# Designing an antibody against a DUF1902 protein

The target was a DUF1902 domain-containing protein from Pseudonocardiaceae: MNSTIAIMLQFDWGTGPFWVSVDGEIPYDCCPDEINEVVPLSDELIDAVAEWDERMQRTYNDDVPQDSGIQDPEEEARWKDEGRELARRLKAEVGADVRVEYAPLGGAVEIIEG

The starting antibody Fv, numbered sequentially along each chain, was: VH: QVQLQESGPGLVKPSETLSLTCTVSGGSVSSGGKNWGWIRQPPGKGLEWIGSIYYNGLAIYNPSLKSRVTISVDTSKNQFSLKMNSMTAADTAVYYCARMLKLYDYGSGNQISGYFPYWGQGTLVTVSS VL: QSALTQPPSVSGAPGQRVAISCTGSSADIGAGNLVHWYQQLPRTAPKLLIYGGSKRASGVPDRFSGSQSGTSASLVITGLQPEDEADYFCQSTESLSKRAVFGTGTKVTVL

The two are predicted to dock like this:
Amino acid sequence: MNSTIAIMLQFDWGTGPFWVSVDGEIPYDCCPDEINEVVPLSDELIDAVAEWDERMQRTYNDDVPQDSGIQDPEEEARWKDEGRELARRLKAEVGADVRVEYAPLGGAVEIIEG
Amino acid sequence: QVQLQESGPGLVKPSETLSLTCTVSGGSVSSGGKNWGWIRQPPGKGLEWIGSIYYNGLAIYNPSLKSRVTISVDTSKNQFSLKMNSMTAADTAVYYCARMLKLYDYGSGNQISGYFPYWGQGTLVTVSS
Amino acid sequence: QSALTQPPSVSGAPGQRVAISCTGSSADIGAGNLVHWYQQLPRTAPKLLIYGGSKRASGVPDRFSGSQSGTSASLVITGLQPEDEADYFCQSTESLSKRAVFGTGTKVTVL
């Protein structure tokens, strides 16, 4: 029997952005340069996810960590929507047999349908 | 298996800068999804986290130390480093480098937590005139 | 940065049960922050014992267990053995800052 793989795209500072679960076990984080060891993804998608992640990663405010993030609410909303679109592209590349989820920053987990 | 070894001076004069290096073997400092950390322990006292560095260069520091601490990575030497300015006698401690891994917990509102499964042996740094 | 609070020491006879508490703020434990535990034998580096609140690291006997609720976590050692005499530290991650925070440490003495 093949392993059951689930992948969640979720941002947080100092981690991620891919989260991999094998056979229903607790997810572990997986960076863009490791994800091809789990599932084959195009370089274009991996690079797009890495750029999306880095844009928010560099917003970490070391002096006042609670102020971290994209400050313009419209820009933040666009960044979250871009993450959702990246999760849809991820689902299209991995196909029906891999469950894909997206967790927008501050929001509930969304199942991404193929 | 990832192995970690601290190196640097055992003696530092007051007001000078400490420079320590952690050499990583059995893996790469640039390995994604992994952080590297520095922790210290004054003689007879507890553990104090100094800071961690993430694969993309983001460093997060203990706020009581951040004004005088820099953590950096040298991928060409497979090393990460600690620089701490303005040393005083209170900074005398065993300094550890460690690998940090992350966990995700669905049940706690998607909380992410870091922990340290692998540690170097530690190096004693004494601050004395 | 504040530390997680642990009792300075606990003791027990061989075969007995000891428990070590670890208490933090809502930002350090109370938001569901997972707590990890380390054992430090004399003159050695700390060793991961429990991670993710309750999971034992590889090679850790099942007489070690971890749990957490609210702003507190607990490490329990049953069937206390002489080799369990060590310092024990809890550790969590602050919710917003993502900073690691260690507990004050507990010395376990086997009588």

All structures and binding outcomes here were computed, and none was tested experimentally.

## Heavy-chain CDR3 and nearby loops

The first candidate put isoleucine in place of heavy-chain Tyr106, which lay against target Pro27 and hydrogen-bonded to target Glu101. Predicted binding was about unchanged, so the starting design remained the current lead. Isoleucine made no lasting contact, suggesting that the tyrosine's interactions contributed little overall.

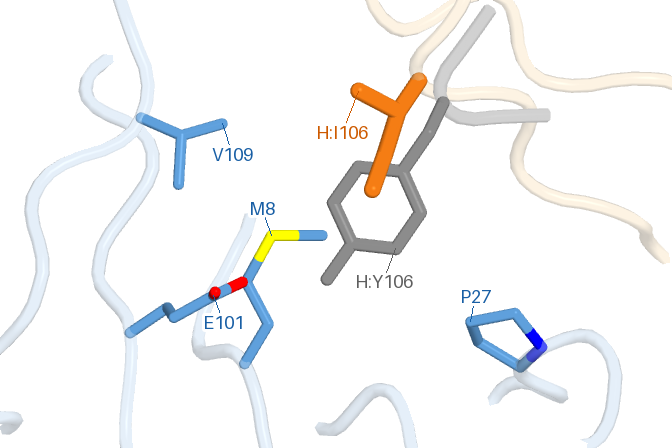
Isoleucine (orange) in place of heavy-chain Tyr106 (gray), with target Met8, Pro27, Glu101 and Val109 (blue). Here and below, any dashes link polar atoms that lie close in one sampled model; the text counts only contacts that most of the models share.

Next came threonine in place of heavy-chain Ile112, which touched target Asp12 and Trp19. This was a predicted upgrade and was carried forward. Threonine kept both contacts and hydrogen-bonded to Asp12, although heavy-chain Tyr104 lost its bond to target Gln10. A hydroxyl probably suited the neighboring carboxylate better than pure hydrocarbon did.

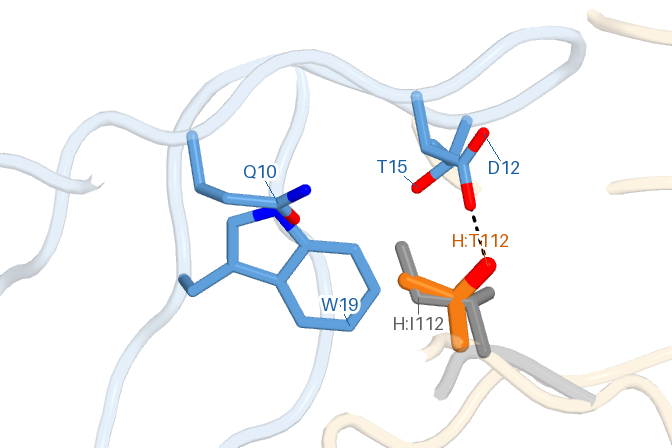
Threonine in place of heavy-chain Ile112, with target Gln10, Asp12, Thr15 and Trp19.

The third candidate combined histidine in place of Asn56, aspartate in place of Leu101 and isoleucine in place of Leu103, all heavy-chain, with serine in place of light-chain Gly53. Asn56 had grazed target Gln57 and Leu103 had rested on target Ile26; the other two had no stable contact. The variant was modeled as a better binder than the current lead, and all four replacements were kept. His56 settled against Gln57, Ile103 still met Ile26, and heavy-chain Lys102 gained a salt bridge to target Asp29 while leaving target Trp19. The added packing and charge pairing may have helped, but no single replacement could be credited.

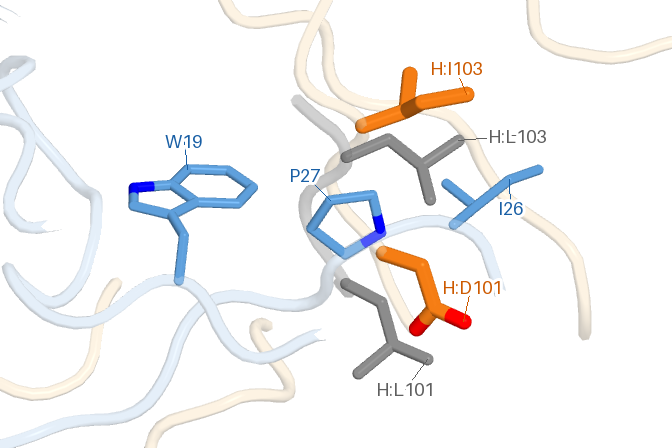
Isoleucine in place of heavy-chain Leu103 and aspartate in place of heavy-chain Leu101, with target Trp19, Ile26 and Pro27.

## Light-chain CDR3

Valine was then tried in place of light-chain Lys98, which touched target Trp13 and formed a salt bridge with target Asp12. The variant lost much of its predicted affinity and was dropped. Valine contacted target Trp13 and Tyr60, while heavy-chain Lys102 switched its salt bridge from target Asp29 to Asp12. One lysine apparently could not serve both acidic sites, and nonpolar contact did not compensate.

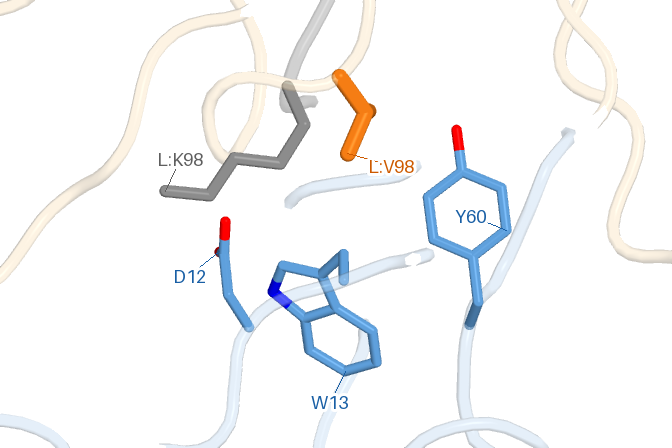
Valine in place of light-chain Lys98, with target Asp12, Trp13 and Tyr60.

## Heavy-chain CDR1 and CDR2

The next candidate carried serine in place of heavy-chain Gly33, which only brushed target Asp29 and Glu34. Computed binding improved, making this the current lead. Ser33 hydrogen-bonded to the backbone of target Cys31 and engaged Glu34 through both its side chain and its backbone. A small hydroxyl group likely anchored the loop without crowding it.

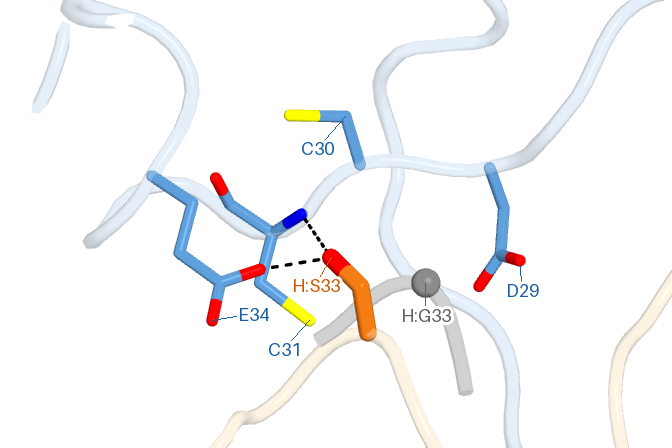
Serine in place of heavy-chain Gly33, with target Asp29, Cys30, Cys31 and Glu34.

One position earlier, isoleucine went in place of heavy-chain Gly32, whose backbone hydrogen-bonded to target Glu34. It amounted to a predicted downgrade and was set aside. The bond survived and isoleucine added packing against Glu34, so the contacts did not explain the loss. The loop may have depended on glycine's conformational freedom.

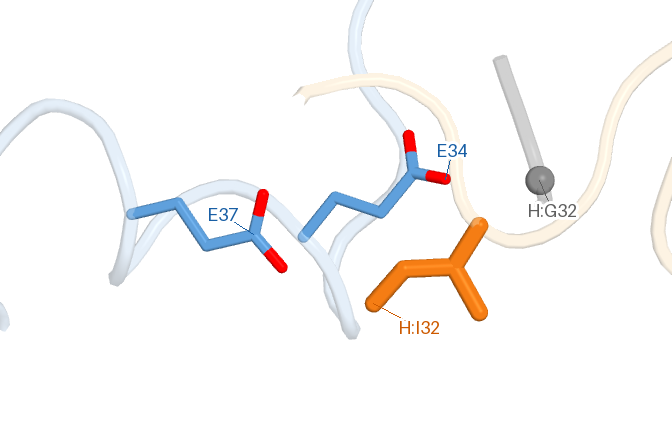
Isoleucine in place of heavy-chain Gly32, with the old binder overlaid on the new pose beside target Glu34 and Glu37.

Another candidate had glutamate in place of heavy-chain Leu58, which leaned on target Tyr60. It was predicted to bind about as well as the current lead, which was retained. Glutamate found no steady partner, while heavy-chain Asn35 gained a hydrogen bond to the backbone of target Gly14. Perhaps the leucine contact mattered little, or the new bond offset its loss.

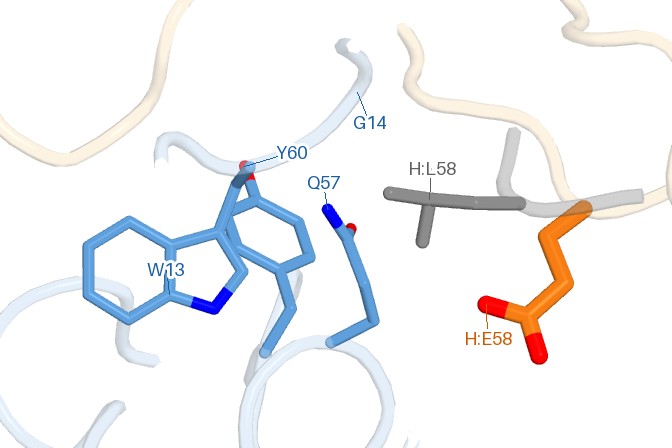
Glutamate in place of heavy-chain Leu58, with target Trp13, Gly14, Gln57 and Tyr60.

## Across the heavy-chain loops

Four heavy-chain replacements then came together: valine in place of Ser33, histidine in place of both Tyr106 and Gln111, and asparagine in place of Thr112. Ser33 had bonded to target Cys31 and Glu34, and Tyr106 had contacted target Met8, Glu101 and Val109. Gln111 had no stable partner, whereas Thr112 met target Asp12, Thr15 and Trp19. Predicted affinity fell sharply, and the set was discarded. Val33 traded hydrogen bonds for packing against target Asp29 and Cys30, His106 disengaged, and His111 scarcely reached Asp12. Asn112 still bonded to Asp12 but lost Trp19. Any of these losses could have contributed.

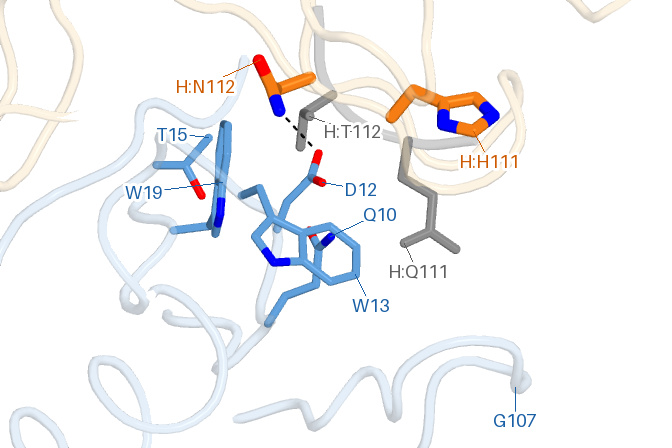
Asparagine in place of heavy-chain Thr112 and histidine in place of heavy-chain Gln111, with target residues including Asp12, Thr15 and Trp19.

A different heavy-chain set put phenylalanine in place of Ser33, threonine in place of Tyr54, and tyrosine in place of both Lys102 and Thr112. Ser33 and Thr112 had the same partners as before, Tyr54 lay on target Gly14, and Lys102 touched target Thr15 and paired with target Asp29. Modeled binding weakened greatly, leaving the current lead in place. All four new residues touched the target, but the salt bridge and the hydrogen bonds from positions 33 and 112 vanished. Bulk seemed a poor substitute for polar pairing, though the individual effects could not be separated.

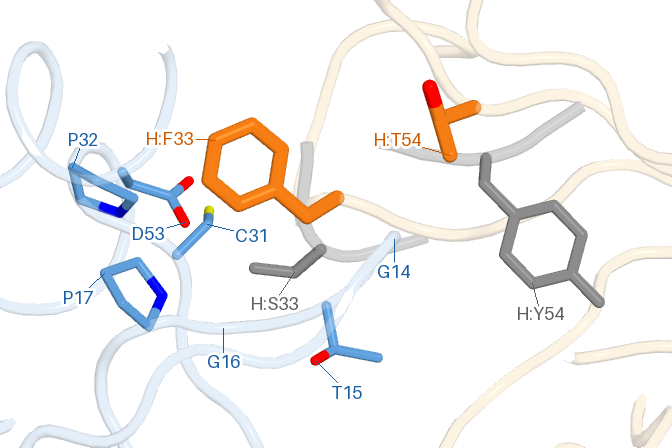
Phenylalanine in place of heavy-chain Ser33 and threonine in place of heavy-chain Tyr54, with the old binder overlaid on the new pose near target Gly14, Cys31 and Pro32.

Phenylalanine was also tried alone in place of heavy-chain Ser33, the hydrogen-bonding partner of target Cys31 and Glu34. This was a step down in predicted binding and was not kept. The ring pressed against target Asp29, Cys30 and Glu34, and heavy-chain His56 gained a bond to target Gln57. Serine's lost hydrogen bonds were probably worth more than these gains.

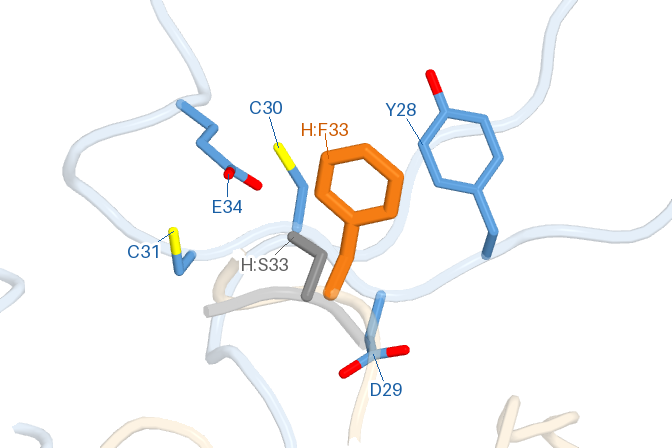
Phenylalanine in place of heavy-chain Ser33, with target Tyr28, Asp29, Cys30, Cys31 and Glu34.

Serine next stood in place of heavy-chain Asn35, which skimmed target Gly14. The variant was computed to be about as good a binder as the current lead, so asparagine stayed. Serine made similarly faint contact with Gly14, consistent with the neutral result.

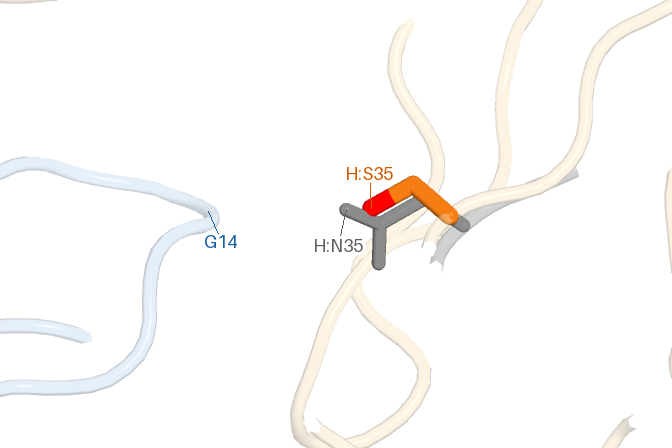
Serine in place of heavy-chain Asn35, with target Gly14.

The following candidate had tyrosine in place of Gly32, glutamate in place of Tyr55 and aspartate in place of Lys102, all heavy-chain, plus leucine in place of light-chain Ser97. Gly32 had bonded to target Glu34, and Tyr55 had contacted target Cys31, Pro32 and Asp53. Lys102 had paired with target Asp29, while Ser97 had bonded through its backbone to target Tyr60 and touched target Pro65. The variant suffered a large loss of predicted affinity and was dropped. Tyr32 kept its backbone bond, but Leu97 did not. Glu55 sat near target Asp29 and Glu34, and Asp102 also faced Asp29. Repulsion between like charges was a plausible cause, though it was not isolated.

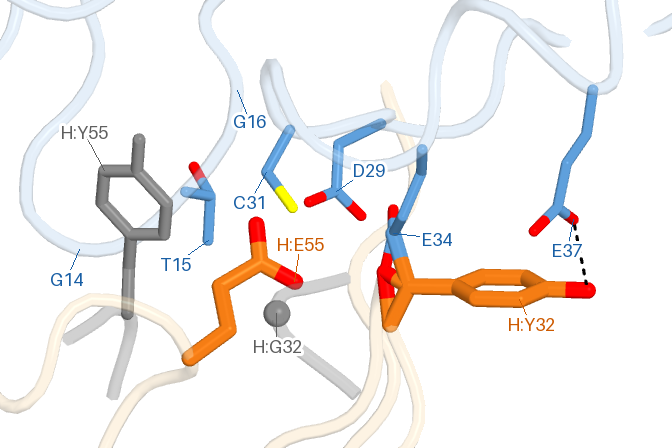
Glutamate in place of heavy-chain Tyr55 and tyrosine in place of heavy-chain Gly32, with target residues including Asp29, Cys31 and Glu34.

## Around target Gly14 and Thr15

Serine was placed in the heavy chain in place of Tyr54, which rested on target Gly14. Predicted binding improved greatly, and this became the current lead. Ser54 still touched Gly14, heavy-chain Asn35 bonded to that glycine's backbone, and heavy-chain His56 packed against target Thr15 and Gln57. Removing the large ring probably let these neighbors settle closer. Threonine, also small, had appeared here only alongside three other replacements, which could have masked any benefit.

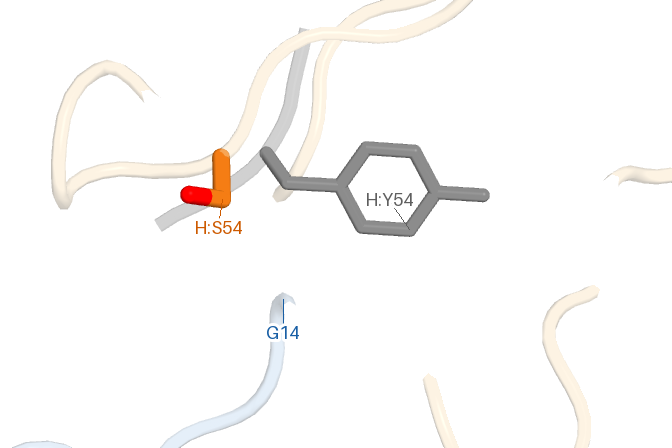
Serine in place of heavy-chain Tyr54, with target Gly14.

Threonine then went in place of heavy-chain Lys102, which touched target Thr15 and Trp19 and held target Asp29 through a salt bridge and a backbone hydrogen bond. This was a major predicted downgrade, so lysine stayed. Threonine retained Thr15 and Trp19 but lost Asp29 entirely, and light-chain Lys55 lost its salt bridge to target Glu25. A long, positive side chain appeared important here, in keeping with the earlier sets containing tyrosine or aspartate.

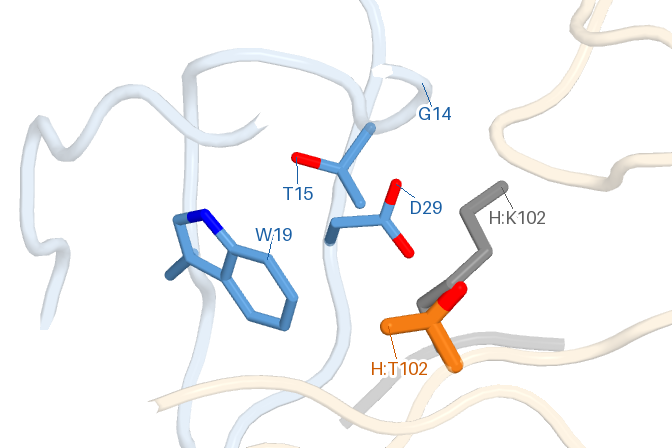
Threonine in place of heavy-chain Lys102, with target Gly14, Thr15, Trp19 and Asp29.

## The whole interface

The best design carried heavy-chain Ser33, Ser54, His56, Asp101, Ile103 and Thr112, together with light-chain Ser53. It had a confidently modeled interface and was predicted to bind far better than the start.

Its sequence was: VH: QVQLQESGPGLVKPSETLSLTCTVSGGSVSSGSKNWGWIRQPPGKGLEWIGSISYHGLAIYNPSLKSRVTISVDTSKNQFSLKMNSMTAADTAVYYCARMDKIYDYGSGNQTSGYFPYWGQGTLVTVSS VL: QSALTQPPSVSGAPGQRVAISCTGSSADIGAGNLVHWYQQLPRTAPKLLIYGSSKRASGVPDRFSGSQSGTSASLVITGLQPEDEADYFCQSTESLSKRAVFGTGTKVTVL

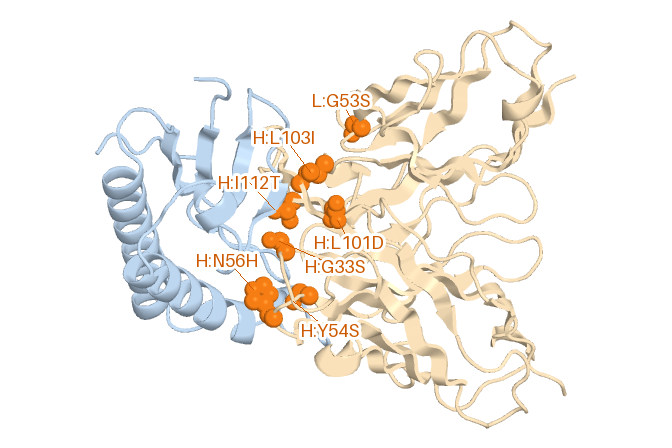
The final complex, with the target pale blue, the binder pale orange and side chains that differ from the start shown as orange spheres.

The predictions favored a binder that complemented this target's acidic surface. Heavy-chain Lys102 facing target Asp29 and light-chain Lys98 facing target Asp12 were the clearest anchors. Small hydroxyl-bearing residues were preferred at three heavy-chain positions: threonine at 112 beside target Asp12, serine at 54 against target Gly14, and serine at 33, which in the final model bonded to the backbones of target Asp29 and Cys31. Heavy-chain positions 35, 58 and 106 each tolerated the one replacement tried alone.

The predictions argued against removing either lysine, against bulky side chains at heavy-chain positions 32, 33 and 54, and, less conclusively, against acidic residues facing target Asp29 and Glu34. Overall, they favored paired charges and compact hydrogen-bonding groups over added nonpolar bulk.